# Editing a minibinder against an SCP2 sterol-binding domain-containing protein

The target is an SCP2 sterol-binding domain-containing protein from Alphaproteobacteria.

Target sequence: MLERLPDLVNGNAVLVRRGRHLSTTFLVEAGPRAWLVHVHEGRITSVEPGPFRMASWSFALRGTAEGWAKFWQPVPPPYYQDLFGLLRQGELRFEGDLLPLWANIVYVKGVMGALRGNRGEP

Starting binder: MSRRERRNARLAERLLRLAREEARRYPGSPSVAEILSRLEEVAARGPDFQALKRVLARMGVKAHAALGTEEGREAQDLLLDLFDIAEDVEADDD

The predicted pose of the binder on its target:
């Protein structure tokens, strides 16, 4: 699950560099499950699974369990290949302080895509 | 003009051309016209790909806030396409 993000992201120098101006906490919600993703200058410093007690975050990626499951398949079906497809299908919404999200959208797309079962890839 | 500045100008010009083309899919939409006008305005100060991406980010916030309307949905659809185009243009450049 998302607890693998530090290993999957921090070893990818291209991806870390793309997020070098982003230091924040964002929420990922997949149906009933949620995680806080802590980012410092493009590195994932920690991932905290829910439930949360006194958590805060700047922006949220709130998706359905089904939408995320299709997105994370090694070969996603049509319309589920990236975050924008999830938005168009109504399986994802963005919430919160959206300017840092949009400004760093390539980074965020890369982070969420890193879970796509590509274990050996940088 | 530096190599980086020349690259940014080239990418900006390509993004604008493709953005004009995509905007034709939404004739008569004031929100789509506003997005294109804003991109053109910033580019007129000197084409800079990074500056255009910042415009897209700001317009994305505005469009997302308006998703309850048909016009807001059209604006977001265009912006999603433009973010994809910008990513492709940047990745394809030498």

Every structure and change in binding described here comes from prediction rather than measurement.

## p.Gly60Met

Gly60, in the binder's third helix, only grazes target Trp102. What does methionine do here?

The mutant scores far above the starting design and becomes the reference, the design that receives the next edit. Met60 lies against Trp102, probably covering aromatic surface that glycine leaves bare. Binder His64 loses contact with target Phe94.

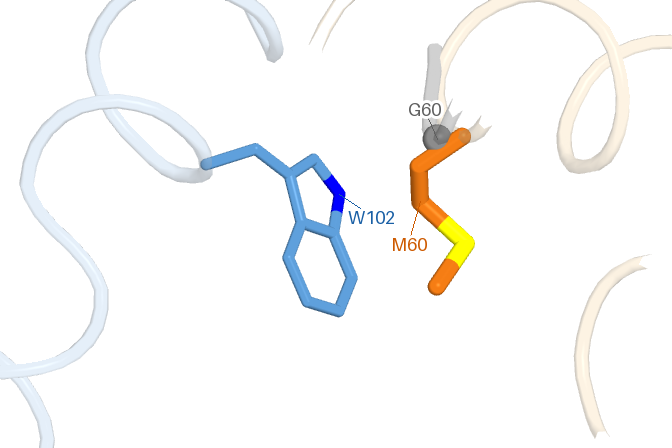
p.Gly60Met beside target Trp102, with the old residue in gray, the new in orange and target residues in blue. Throughout, dashed lines are the polar contacts of just the one model drawn; the text counts only contacts that most of the models share.

## p.Arg58Met + p.Leu80Met + p.Phe83Arg + p.Glu90Thr

Binder Arg58 brushes target Leu99. In helix 4, Leu80 touches target Phe84, Arg88 and Trp102; Phe83 touches target Phe84, Trp102 and Ile105; and Glu90 pairs with target Arg18. How does replacing all four fare?

Predicted binding is greatly reduced. Met80 and Arg83 both lose Trp102, Thr90 leaves Arg18, and Met58 still only brushes Leu99, although binder His64 regains target Phe94. Uncovering Trp102 is a plausible cause, but the edits cannot be judged separately.

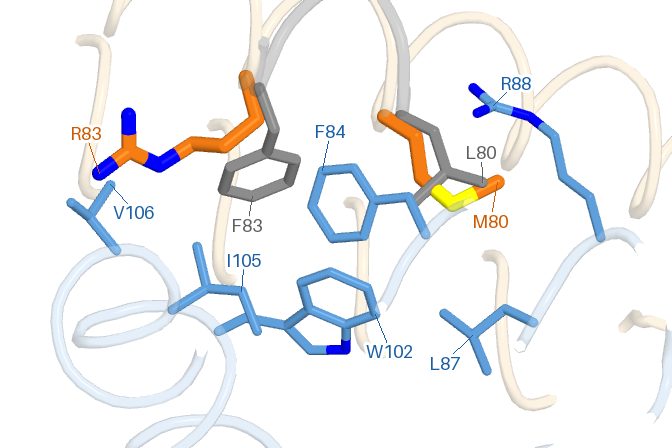
p.Leu80Met and p.Phe83Arg with target Phe84, Arg88, Trp102 and Ile105.

## p.Met60Arg + p.Asp77Phe + p.Leu80Ile + p.Glu90Ala

Binder Met60 and Leu80 touch target Trp102, while Asp77 and Glu90 form salt bridges with target Arg88 and Arg18, respectively. What follows from changing them together?

This combination is expected to hurt badly, and no reliable bound arrangement emerges. Disturbing nonpolar packing and charge pairs at once may be responsible.

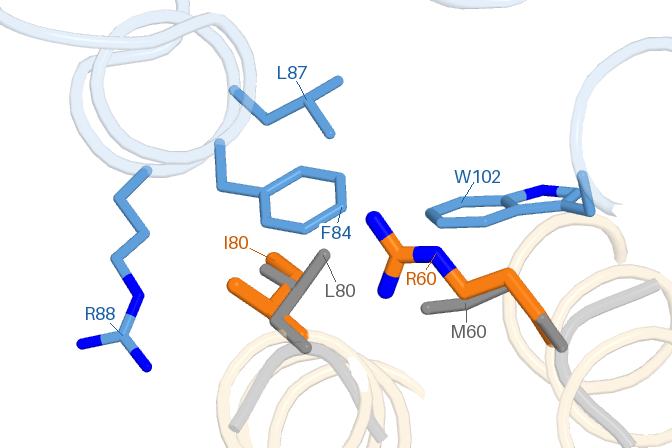
p.Leu80Ile and p.Met60Arg with target Phe84, Leu87, Arg88 and Trp102.

## p.Val61Phe + p.His64Tyr + p.Leu80Ile + p.Asp84Leu

Binder Val61 and His64 meet target Leu98, and Val61 also meets Leu99. Binder Leu80 and Asp84 rest on target Phe84, with Asp84 pairing with target Lys109 but lying near the like-charged target Asp82. How does this more hydrophobic set compare?

It scores far below the reference, and its placement on the target is uncertain. Larger rings may crowd the interface, and leucine cannot pair with Lys109, but no single cause is established.

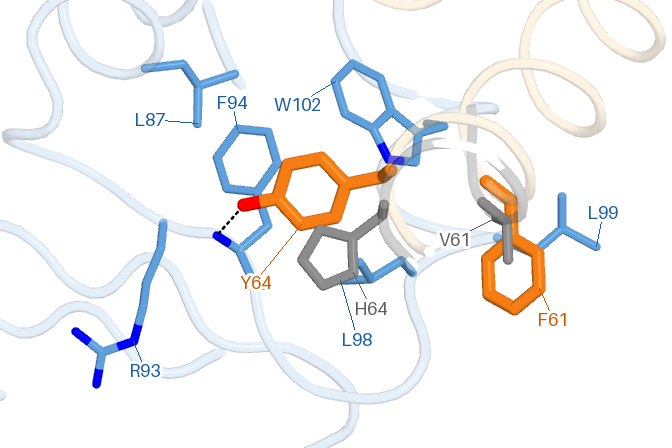
p.His64Tyr and p.Val61Phe with target Phe94, Leu98, Leu99 and Trp102.

## p.Phe83Leu

Binder Phe83 sits against target Phe84, Trp102 and Ile105. What happens with leucine?

The edit is predicted to be very harmful. Leu83 keeps the aromatic neighbors but loses Ile105, suggesting that this nonpolar patch needs the reach and flat face of a ring.

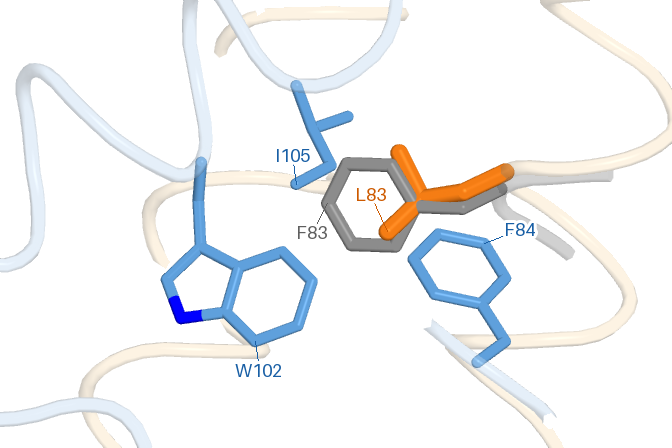
p.Phe83Leu with target Phe84, Trp102 and Ile105.

## p.Glu87Tyr

In helix 4, binder Glu87 touches target Val106 and forms a salt bridge with target Lys109. How does tyrosine compare?

Predicted binding is reduced. Tyr87 touches both residues but cannot form the salt bridge, so the negative charge probably matters.

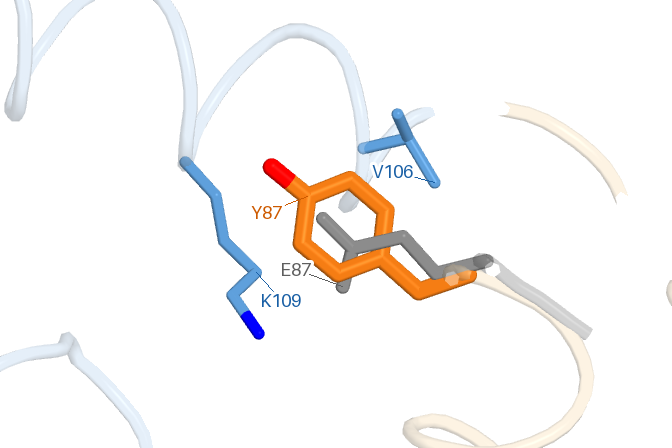
p.Glu87Tyr with target Val106 and Lys109.

## p.Glu90Gln

Binder Glu90 lies against target Arg18 in a salt bridge. What does its neutral counterpart do?

The edit is expected to help, and this mutant becomes the reference. Gln90 has no lasting target contact, and binder Glu87 loses target Val106, so the contacts do not explain the gain.

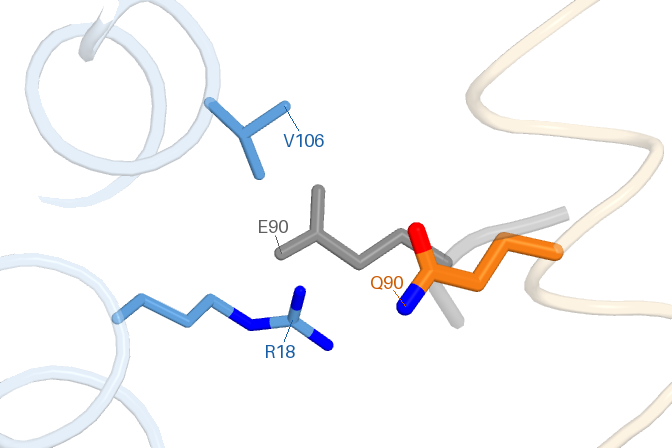
p.Glu90Gln with target Arg18 and Val106.

## p.Asp94Glu

Asp94, the binder's last residue, has no stable contact with the target. Does a longer acid matter?

Predicted binding is essentially unchanged, and the edit is not kept. Glu94 also finds no steady partner, though binder Glu87 regains target Val106.

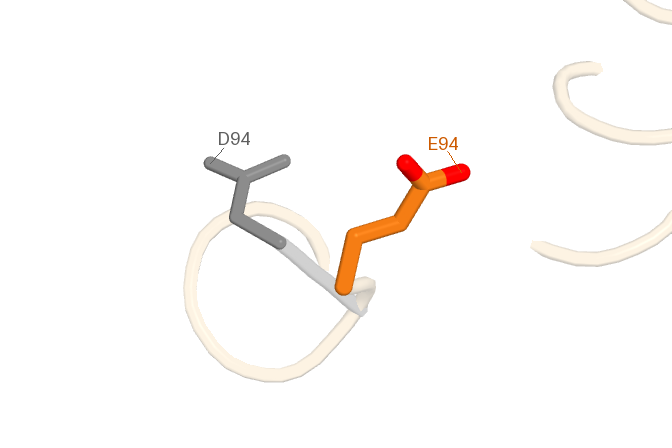
p.Asp94Glu, with no target residue close enough to draw.

## p.Gln50Asp

Binder Gln50, in helix 3, makes no regular target contact. What does a negative charge do there?

The edit is predicted to be harmless but brings no gain, probably because Asp50 also stays clear of the target. The reference keeps glutamine.

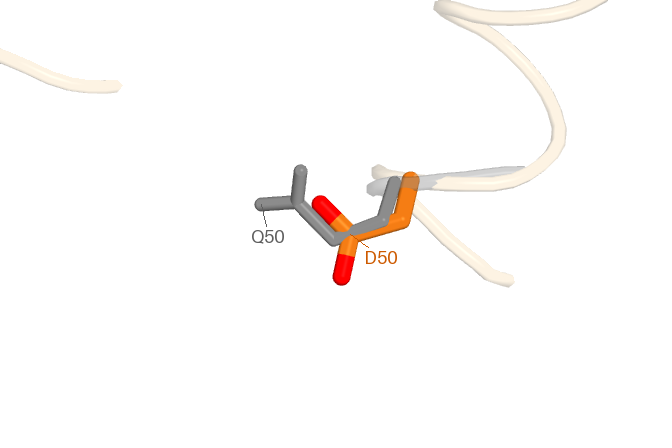
p.Gln50Asp, with no target residue within drawing range.

## p.Leu80Asp

Binder Leu80 nestles among target Phe84, Arg88 and Trp102. How does aspartate fare?

The mutant scores far below the reference and cannot be placed on the target with confidence. Despite the nearby arginine, a short, charged side chain probably suits these aromatic rings poorly.

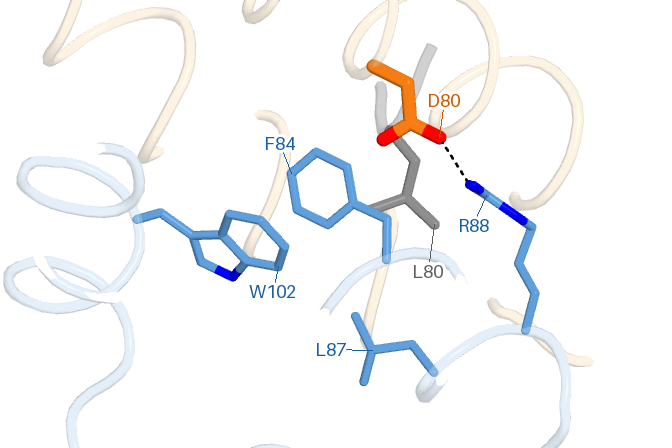
p.Leu80Asp with target Phe84, Leu87, Arg88 and Trp102.

## p.His64Asn

In helix 3, binder His64 leans on target Leu98. What changes with asparagine?

Predicted binding stays about level, so the reference stands. Asn64 keeps Leu98 and adds packing and a hydrogen bond with target Trp102, evidently without net benefit.

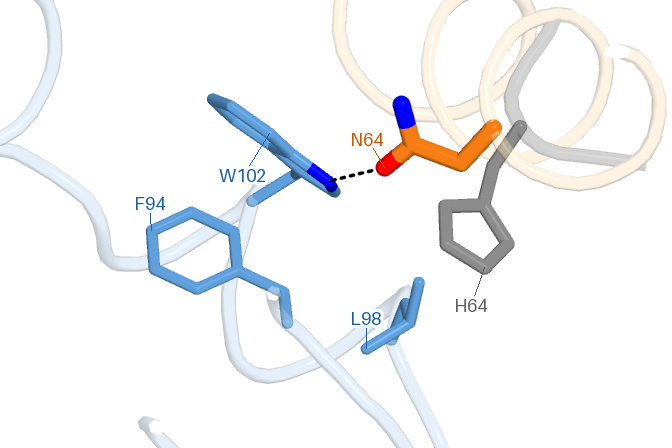
p.His64Asn with target Phe94, Leu98 and Trp102.

## p.His64Gln

What if the same histidine, beside target Leu98, becomes glutamine?

This mutant scores about even with the reference and is not kept. Gln64 makes the same contacts as asparagine, including the hydrogen bond, suggesting that the site tolerates several polar side chains.

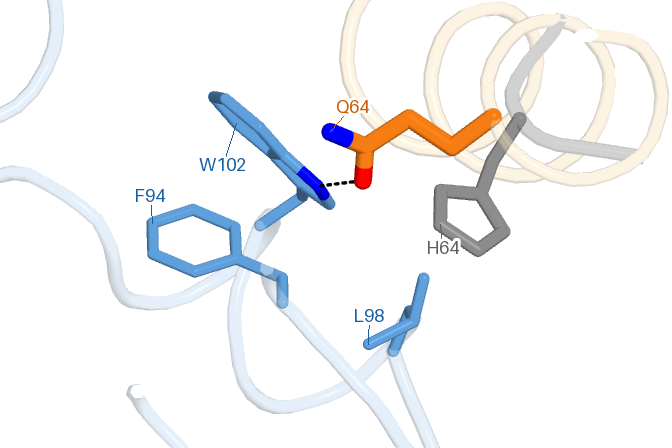
p.His64Gln with target Phe94, Leu98 and Trp102.

## p.His64Asn + p.Glu74Arg + p.Asp93Ser + p.Asp94Glu

Binder His64 touches target Leu98, while Glu74 and Asp93 in helix 4 and the terminal Asp94 have no steady partners on the target. What do these edits do together?

Predicted binding is improved, and all four enter the reference. Asn64 again hydrogen-bonds to target Trp102, Glu94 now touches target Val14 and pairs with Arg18, and binder Glu87 packs against target Val106 and Lys109. Arg74 and Ser93 make no lasting contact.

Neither p.His64Asn nor p.Asp94Glu is predicted to help alone. Removing the neighboring acid may help Glu94 settle near Arg18, but the credit belongs to the set.

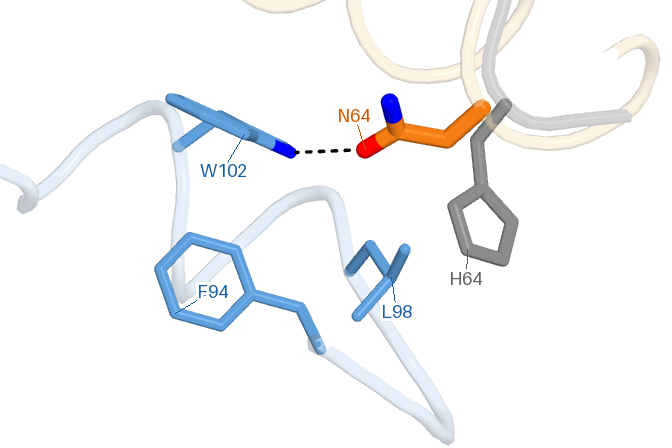
p.His64Asn, one of the combined edits, with target Phe94, Leu98 and Trp102.

## p.Ala57Leu

Binder Ala57, in helix 3, rests on target Trp102. What does a larger nonpolar side chain do?

It is expected to hurt substantially. Leu57 adds target Leu99 and Ala103, but binder Asn64 loses Trp102 and binder Asp77 loses a backbone hydrogen bond with target Arg88. The extra bulk probably nudges the helices out of place.

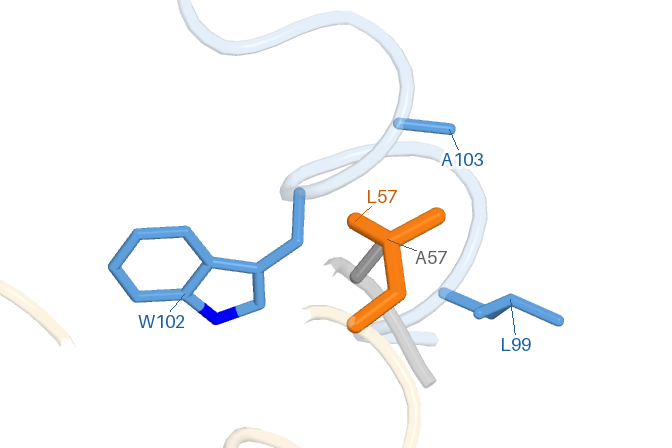
p.Ala57Leu with target Leu99, Trp102 and Ala103.

## p.Glu21Arg

Binder Glu21, in helix 1, has no persistent target contact. Does reversing its charge matter?

Predicted binding is much the same, and the edit is dropped. Arg21 also lies away from the target, which likely explains this. Binder Glu87 loses its packing against target Lys109 without evident cost.

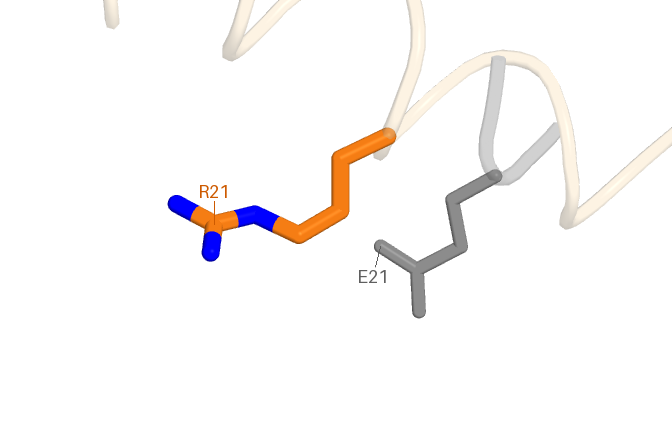
p.Glu21Arg, with no target residue near enough to show.

## p.Leu80Ile

Binder Leu80 contacts target Phe84, Arg88 and Trp102. How does its isomer fare as a lone edit?

The swap is predicted to be very harmful. Ile80 loses Trp102, as Met80 does, and binder Glu87 stops packing against target Lys109. Leucine's shape, beyond its hydrophobicity, seems to matter. This edit could also contribute to the drops in both combinations containing it.

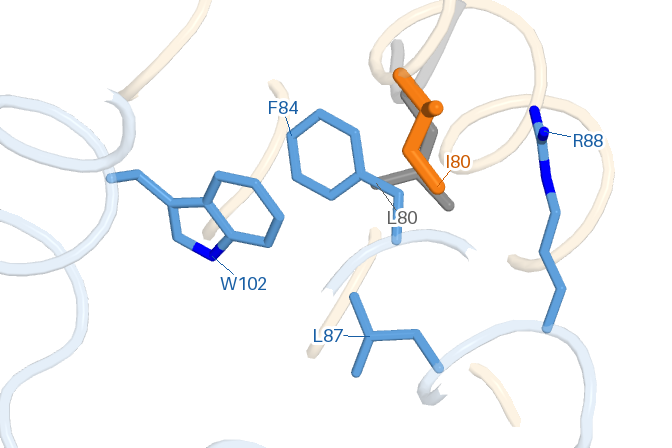
p.Leu80Ile with target Phe84, Leu87, Arg88 and Trp102.

## What this target wants from a binder

The best design carries p.Gly60Met + p.His64Asn + p.Glu74Arg + p.Glu90Gln + p.Asp93Ser + p.Asp94Glu. It scores far above the starting design, and its interface is modelled with confidence.

Final binder: MSRRERRNARLAERLLRLAREEARRYPGSPSVAEILSRLEEVAARGPDFQALKRVLARMMVKANAALGTEEGRRAQDLLLDLFDIAEDVQADSE

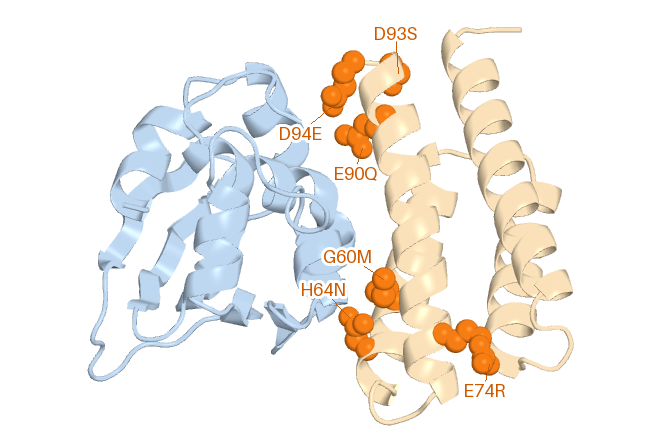
The final complex, with the target pale blue, the binder pale orange and side chains that differ from the start as orange spheres.

The predictions favor close nonpolar packing around target Trp102 from binder helices 3 and 4: a small alanine at 57, methionine at 60, leucine at 80 and phenylalanine at 83. The last two also cover target Phe84. Binder Val61 meets target Leu98 and Leu99, while position 64 accepts histidine, asparagine or glutamine.

Around this core, the predictions favor an acid at binder position 87, facing target Lys109. Binder Asp77 and Asp81 pair with target Arg88, Asp84 with Lys109 and Glu94 with Arg18, though their individual value is not established. Neutral glutamine is preferred to glutamate at 90, so a modelled salt bridge is not always worth keeping.

The changes to avoid, by these predictions, are added bulk at 57, a different shape or a charge at 80, a smaller side chain at 83 and loss of the acid at 87.